Substitutions in an antibody Fv against an ArsR family regulatory protein

The target was a regulatory ArsR family protein from Actinomycetes: MNPAGVDPFDELAATWFKGLAEPNRVSIVRHLLSGEHRVTDLVEHVGLAQSTVSAHVAVLRRAGMLSSHVHGRATYYALAHPDEIRALLDLVPRGHDASH

The starting Fv, numbered sequentially along each chain: VH: EVQLQESGPSLVKPSQTLSLTCSVTGDSISKRGWSWIRKFPGNKLEYMGYILSSGGTLYHPSLKSRISITRDTSKNQYYLQLNSVTTEDTATYYCARFSLDYWGQGTSVTVSS VL: DIVLTQSPATLSVTPGDSVSLSCRASQSVSSELHWYQQKSHESPRLLIKYASTLESGIPSRFSGSGSGTDFTLSINSVETEDFGMYFCQQDYGQPYTFGGGTKLEIK

The predicted pose of the binder on its target:
């Protein structure tokens, strides 16, 4: 245990999980499994205002889940850790009825 | 160029343990996830499980009690162990990168007395 | 488990024909559906990822479409090297599953 309180790994892990603690961000992340996208592509996918999608992208980027590059005049985002994202989604329990 | 190659026995007796090795060149196994898949007679493919770069594993529910996927990063190899085999485990076994973009050549395994 | 049903089981064509292969999922897999080719005595080869994205090095005569439950692999002007087995595969949910395959054969 860190003498100053919170273990550095626990802080890292919490930041990572907070990035996914919102349904639209999970949807964005799942879409990015298919490859890189601009914010406008993600807007079409989730159907939210562009400013809202940009805010979600900023949260994901700060959590360390995204990489980016510039292509022409647009910024494209991709998952920095696609294997780990797929594996996390695999661990989410799926119920076998509608009550979940 | 990423290349994967399976090795191990072609014949295993029922109730024994099947052990296979995947040797990887052109990529570091510590940086990615890796999978085992098998193809039964009759062209039925089954995804068996994976090992992540972290060392975490996930297995097909029907195999969970008998399967182990492990790795040795110093040899750039990962392994399949399947316990208590029956004739129903007769298949061609493939190793593959997690995204299933690179596959080994496959190794045919027969379970027979 | 998510069942992938491929049809037809066998498709007999002449080189130059254009064809479509169907994969139907028992529940939505969003766009997490991939297509593989496997020729005799070879390992599977990724053709199309995420329903419609052509894998690098795959000829442009191959294309994919669909989302949710209904997916199509299209081959425009089949060439002699295209004969073999075609499988769809989903990684939307565990266990990951493959379809039963479509055999593309020369008429």
């Amino acid at each position: 245990m860190n003498p100053a309180g919170v273990d550095p790994f626990d802080e890292l892990a919490a930041t990572w999980f907070k990035g996914l603690a919102e349904p639209n961000r999970v949807s964005i992340v799942r879409h990015l499994l298919s490859g890189e996208h601009r914010v406008t592509d993600l807007v079409e996918h989730v159907g939210l205002a562009q400013s809202t999608v940009s805010a979600h992208v900023a949260v994901l980027r700060r959590a360390g889940m995204l990489s980016s590059h510039v292509h022409g005049r647009a910024t494209y985002y991709a998952l920095a850790h696609p294997d780990e994202i797929r594996a996390l989604l695999d661990l989410v329990p799926r119920g076998h009825d509608a009550s979940h | 160029e990423v290349q994967l190659q399976e090795s191990g026995p072609s014949l295993v007796k029922p109730s024994q343990t099947l052990s296979l090795t995947c040797s990887v060149t052109g990529d570091s196994i510590s940086k990615r996830g890796w999978s085992w898949i098998r193809k039964f007679p009759g062209n039925k493919l089954e995804y068996m499980g994976y090992i992540l770069s972290s060392g975490g594993t996930l297995y097909h529910p029907s195999l969970k009690s008998r399967i182990s996927i492990t790795r040795d990063t110093s040899k750039n190899q990962y392994y399949l162990q399947l316990n208590s085999v029956t004739t129903e485990d007769t298949a061609t076994y493939y190793c593959a990168r997690f995204s299933l973009d690179y596959w080994g050549q496959g190794t045919s395994v027969t379970v027979s007395s | 488990d998510i069942v992938l049903t491929q049809s037809p089981a066998t498709l007999s064509v002449t080189p130059g024909d254009s064809v479509s292969l169907s994969c139907r999922a028992s529940q939505s897999v969003s766009s997490e559906l991939h297509w593989y080719q496997q020729k005799s005595h070879e390992s599977p080869r990724l053709l199309i990822k995420y329903a419609s994205t052509l894998e690098s090095g795959i000829p442009s005569r191959f294309s994919g479409s669909g989302s949710g439950t209904d997916f199509t692999l299209s081959i425009n002007s089949v060439e002699t090297e295209d004969f073999g087995m075609y499988f769809c595969q989903q990684d939307y949910g565990q266990p990951y599953t493959f379809g039963g395959g479509t055999k593309l054969e020369i008429k």

Every structure and outcome here came from computational prediction, not laboratory measurement.

Step 1. Relative to the starting design, the first template, heavy Y50→F + light Y50→M was predicted to strongly disfavor complex formation. Heavy Y50 in CDR-H2 had packed against target A87 and hydrogen-bonded to D90, a bond phenylalanine cannot make. Light Y50 in CDR-L2 had rested on target L33 and S34 and hydrogen-bonded to the L33 backbone. The variant had no reliable placement, and either tyrosine might have been missed.

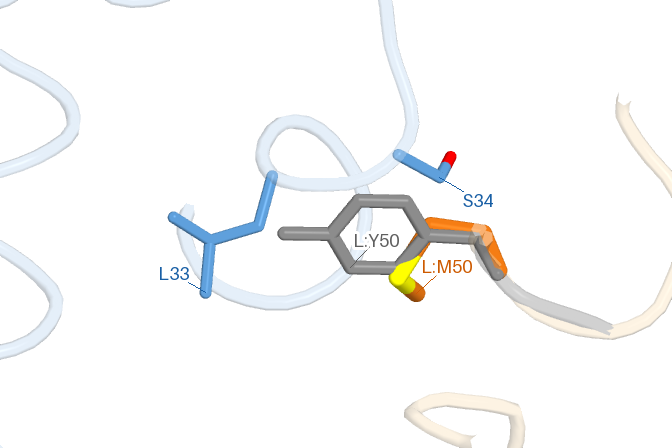
Light Y50→M is overlaid on the template's pose near target L33 and S34, with the old side chain gray, the new one orange and target residues blue. Dashes in these pictures mark polar contacts in a single prediction; a bond that most other predictions lack is treated as absent in the text.

Step 2. Carrying heavy F98→M + heavy S99→P, the binder formed a much weaker predicted interaction, and its position became uncertain. In CDR-H3, F98 had packed against target D83 and R86, while S99 made no lasting contact. Proline restricts the backbone and may have distorted the loop, but the two effects could not be separated.

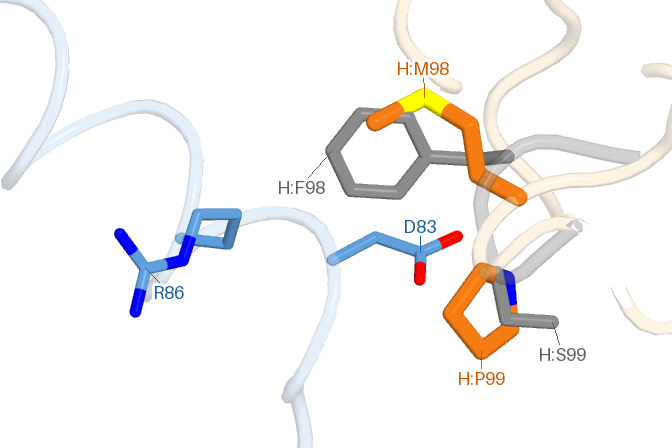
Heavy F98→M + heavy S99→P is overlaid on the template's pose beside target D83 and R86.

Step 3. Given light Y50→K + light D91→Q, the binder was expected to bind far worse, and no dependable complex emerged. Lysine replaced the ring lying on target L33 and S34. Glutamine neutralized a CDR-L3 residue whose backbone had hydrogen-bonded to target R86. Both made the binder more positive, which may have suited these arginine-rich surroundings poorly.

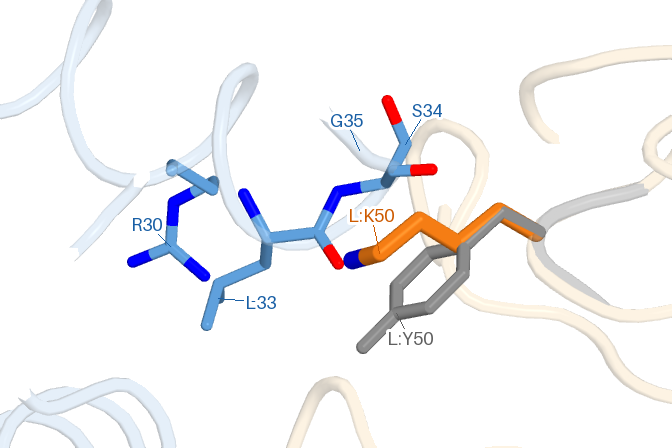
Light Y50→K is overlaid on the template's pose near target R30, L33, S34 and G35.

Step 4. Heavy F98→E + light E32→S amounted to a probable severe impairment, with no settled binding position. Light E32 in CDR-L1 had formed salt bridges with target R30 and R86, which neutral serine cannot do. Glutamate at heavy 98 could also have been repelled by target D83.

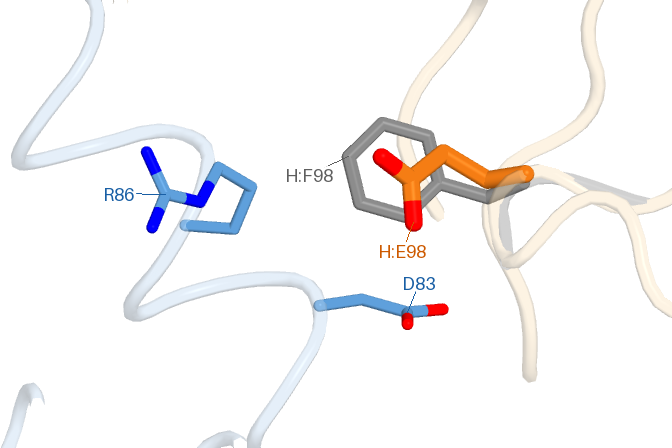
Heavy F98→E is overlaid on the template's pose beside target D83 and R86.

Step 5. The predicted outcome of heavy F98→H + light Y92→W was a large loss of engagement. Light Y92 in CDR-L3 had packed against target R30 and R94, with a backbone hydrogen bond to the latter. Tryptophan added bulk there, while histidine put a smaller, polar ring beside target D83 and R86. The variant could not be placed reliably, leaving the cause open.

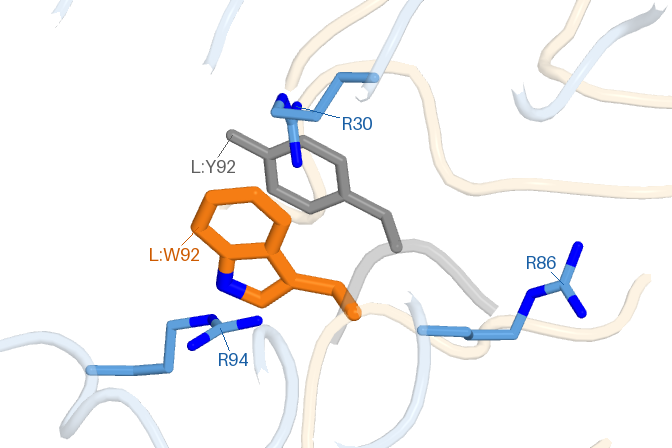
Light Y92→W is shown with target R30, R86 and R94.

Step 6. Relative to the template, light Q94→R + light Y96→H seemed in the prediction to favor complex formation. Both CDR-L3 residues had packed against and hydrogen-bonded to target D90. Light R94 kept only the packing, whereas light H96 kept both but gave up the tyrosine's contact with target R86. Heavy L58 in CDR-H2 also came to rest on D90. A positive charge near this aspartate may have helped, although no salt bridge appeared. The variant became the template.

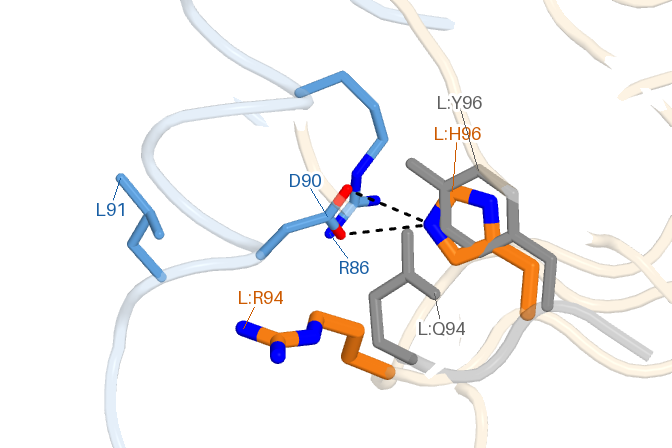
Light Q94→R + light Y96→H is shown with target R86, D90 and L91.

Step 7. With heavy G33→N + heavy F98→H, the modelled interaction was much weaker than the template's and lacked a trustworthy geometry. Heavy G33 in CDR-H1 had hydrogen-bonded to target D83 through its backbone, and a side chain may have crowded that approach. Histidine at heavy 98 had now featured in two poor variants, though never alone.

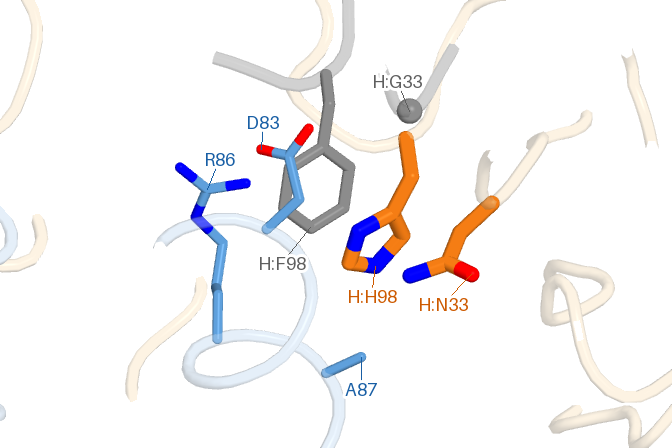
Heavy G33→N + heavy F98→H is shown with target D83, R86 and A87.

Step 8. Given light Y92→S + light G93→V, the binder was predicted to bind far worse. Light S92 hydrogen-bonded to target R94 through both backbone and side chain, but lost the tyrosine's packing there and its backbone bond to target R86. Light V93 packed against target R94, which glycine had only grazed. Heavy L58 left target D90, and light Y50 lost its bond to target L33. The new contacts apparently did not offset these losses.

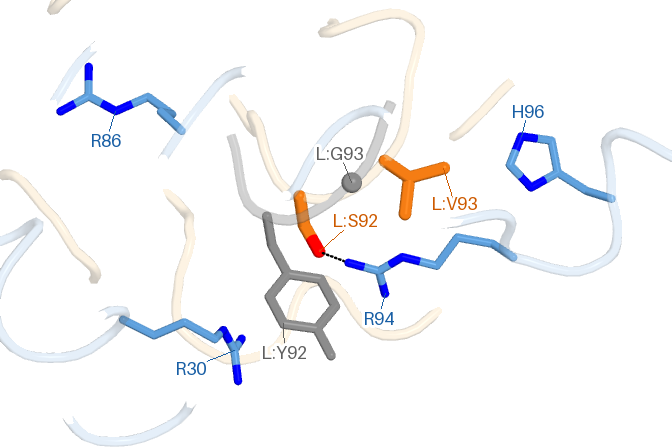
Light Y92→S + light G93→V is shown with target R30, R86, R94 and H96.

Step 9. Heavy F98→G + light Y92→D was a probable major impairment, and the binding arrangement became unclear. The pair removed the rings lying against target D83, R86 and R94. Aspartate offered a complementary charge for the arginines, but presumably could not make up for so much lost surface.

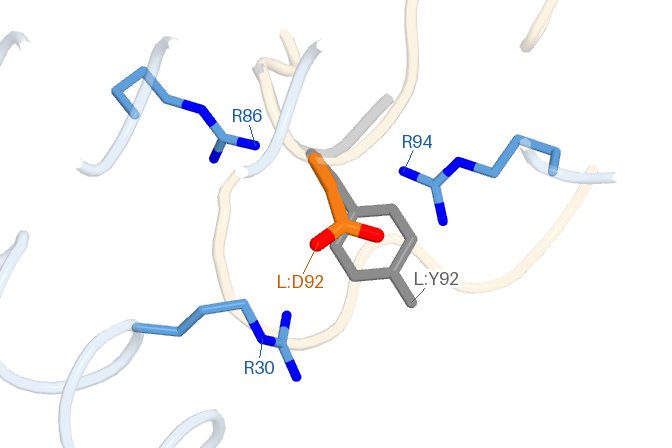
Light Y92→D is overlaid on the template's pose near target R30, R86 and R94.

Step 10. The computed result of heavy L58→G + light D91→S was a loss of engagement. Glycine gave up the leucine's contact with target D90. Serine kept the backbone hydrogen bond to target R86 but no longer packed against it. The hydrogen bonds from heavy Y50 to target D90 and light Y50 to target L33 also disappeared, suggesting that trimming side chains had loosened other parts of the interface.

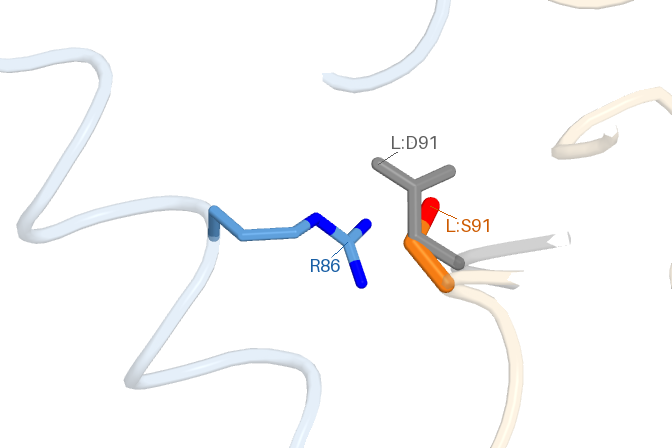
Light D91→S is shown with target R86.

Step 11. Compared with the template, light E32→L + light Y50→L was predicted to hinder complex formation greatly, and no credible complex was found. Leucine could supply neither the glutamate's salt bridges to target R30 and R86 nor the tyrosine's hydrogen bond to target L33. Hydrophobic surface alone seemed a poor replacement.

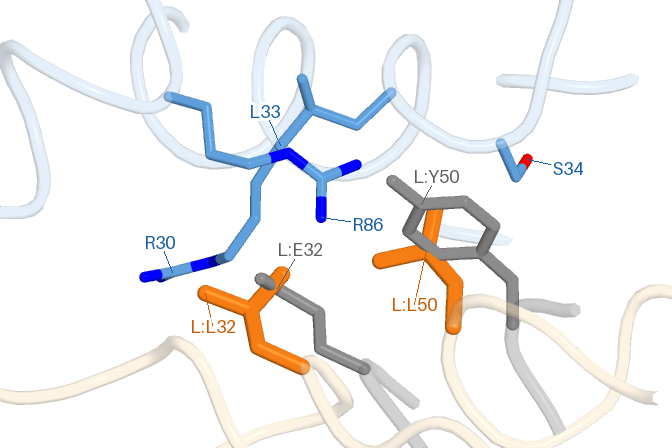
Light E32→L + light Y50→L is shown with target R30, L33, S34 and R86.

Step 12. Carrying heavy L52→P + heavy S53→K, the binder had a far weaker computed interaction and no well-defined position. In CDR-H2, L52 had packed against target D83 and A87, and S53 had hydrogen-bonded to target E84. Lysine could in principle pair with E84, but its length, or the proline's constraint on the loop, may have spoiled the fit.

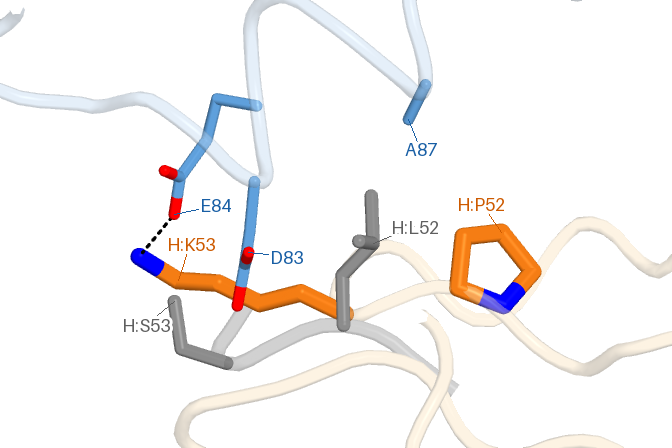
Heavy L52→P + heavy S53→K is shown with target D83, E84 and A87.

Step 13. Given light Y92→F + light G93→E, the binder was expected to bind better. Light F92 kept the packing and backbone bond to target R94 and packed against R30, although the backbone bond to R86 went. Light E93 lay against target R94 and hydrogen-bonded to target H96, plausibly suiting this basic patch. Light Y50 lost its bond to target L33, and light H96 its packing on target D90, so neither contact appeared essential. This variant became the template.

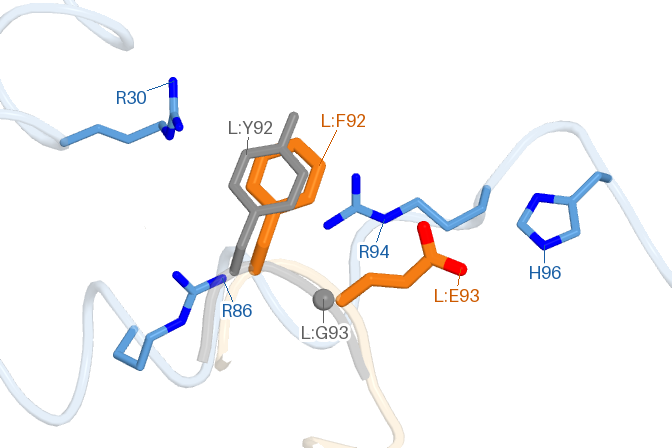
Light Y92→F + light G93→E is shown with target R30, R86, R94 and H96.

Step 14. Heavy Y50→W + light S31→Q was a probable large setback. Tryptophan still packed against target A87 but lost the hydrogen bond to D90. Light 31 in CDR-L1 made no persistent contact before or after. Together with step 1, this hinted that the heavy Y50 hydroxyl mattered, though neither step isolated it.

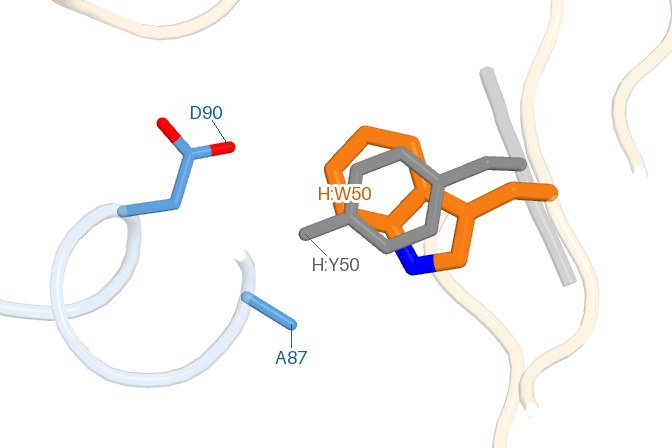
Heavy Y50→W is shown with target A87 and D90.

Step 15. The modelled outcome of light E32→V + light E93→W was poorer engagement. Valine only brushed target R30, giving up the salt bridges to R30 and R86. Tryptophan kept the packing on target R94 but not the bond to target H96. Light T53 gained contact with target S34, while heavy L58 lost one it had acquired with target L91. Removing acids from beside a basic surface was the likeliest explanation.

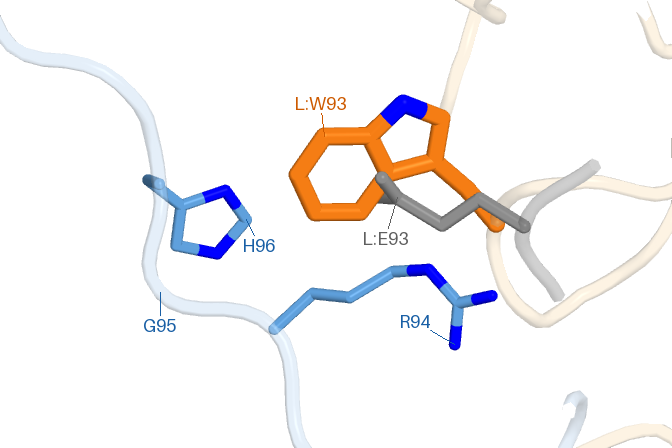
Light E93→W is shown with target R94, G95 and H96.

Step 16. Relative to the template, heavy F98→M + light E32→D was predicted to favor complex formation, and it became the new template. Methionine still packed against target D83 and R86, and the shorter aspartate kept the salt bridges to R30 and R86, so the contacts did not explain the gain. Methionine's success here cast suspicion on the proline in step 2, although the template had since changed.

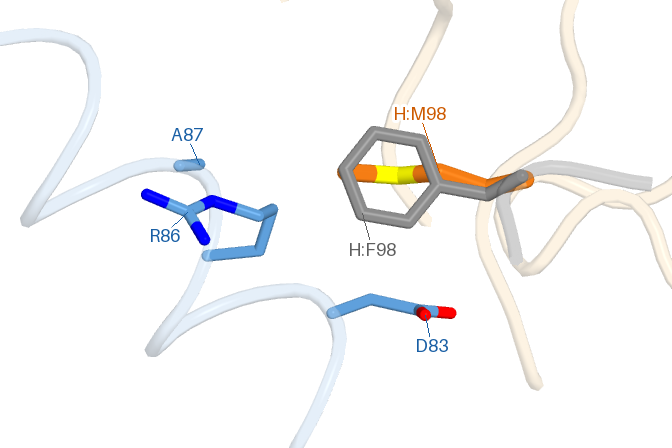
Heavy F98→M is shown with target D83, R86 and A87.

Step 17. With heavy L52→S + heavy L58→F, the predicted interaction was much weaker, and the binder's placement was doubtful. Serine offered less surface where heavy L52 had met target D83 and A87. Phenylalanine added a rigid ring where heavy L58 had met target L91. Either could have upset the fit of CDR-H2.

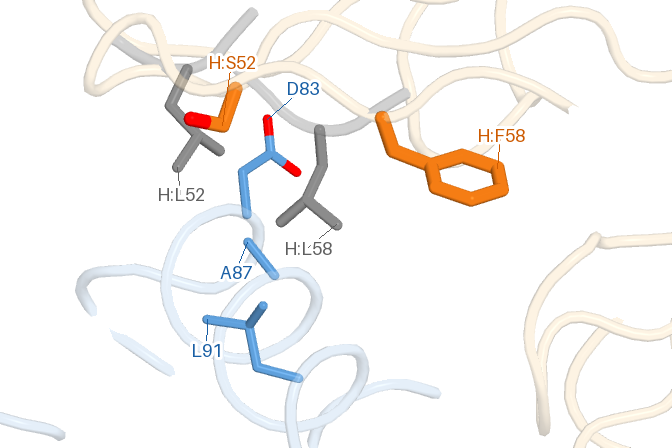
Heavy L52→S + heavy L58→F is shown with target D83, A87 and L91.

Step 18. Given heavy M98→F + light E93→G, both returns to starting residues, the binder was expected to bind worse. Phenylalanine packed against target D83 and R86 as methionine had. Light E93, by now both packed against and salt-bridged to target R94, gave way to a glycine that scarcely reached it. That loss was the more visible explanation, though heavy 98 may have contributed.

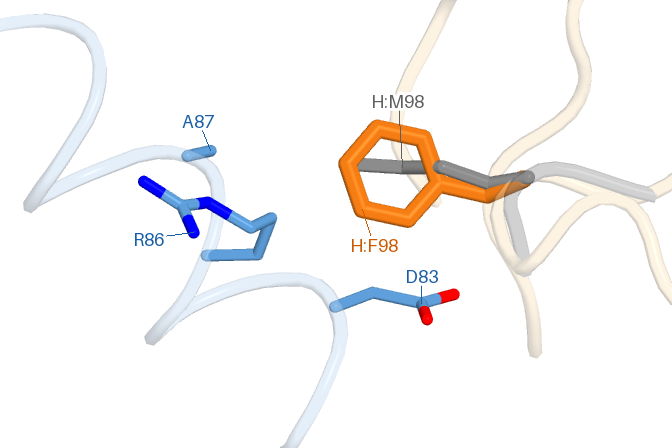
Heavy M98→F is shown with target D83, R86 and A87.

The best design was the template from step 16, combining heavy F98→M + light E32→D + light Y92→F + light G93→E + light Q94→R + light Y96→H. Its modelled interface was confident, and it was predicted to bind far better than the start.

Its sequence was: VH: EVQLQESGPSLVKPSQTLSLTCSVTGDSISKRGWSWIRKFPGNKLEYMGYILSSGGTLYHPSLKSRISITRDTSKNQYYLQLNSVTTEDTATYYCARMSLDYWGQGTSVTVSS VL: DIVLTQSPATLSVTPGDSVSLSCRASQSVSSDLHWYQQKSHESPRLLIKYASTLESGIPSRFSGSGSGTDFTLSINSVETEDFGMYFCQQDFERPHTFGGGTKLEIK

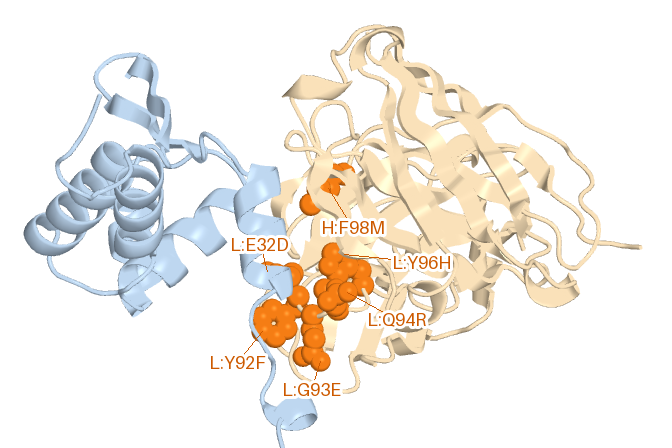
The whole final complex is shown with the target pale blue, the binder pale orange and side chains differing from the start as orange spheres.

The predictions favored acidic side chains facing the target's arginines: light D32 bridging R30 and R86, light D91 paired with R86, and light E93 paired with R94. Nearby, light S30 hydrogen-bonded to target R30, and a phenylalanine at light 92 bonded to target R94 through its backbone. The target's acids were best met by hydrogen-bond donors, with heavy Y50 and light H96 at D90, heavy S53 at E84 and the heavy G33 backbone at D83. Light R94 added packing against D90. The remaining packing came from medium-sized hydrophobic residues, with heavy L52 on target D83 and A87, heavy L58 on L91 and heavy M98 on D83 and R86, and from the ring of light Y50 on target L33 and S34.

The predictions disfavored variants that neutralized those light-chain acids, replaced either Y50, introduced proline into CDR-H2 or CDR-H3, gave heavy 33 a side chain, or made large changes in size or polarity at heavy 52, 58 and 98 or light 92. Because every substitution was tested with a partner, these preferences were better supported as a pattern than at any single position.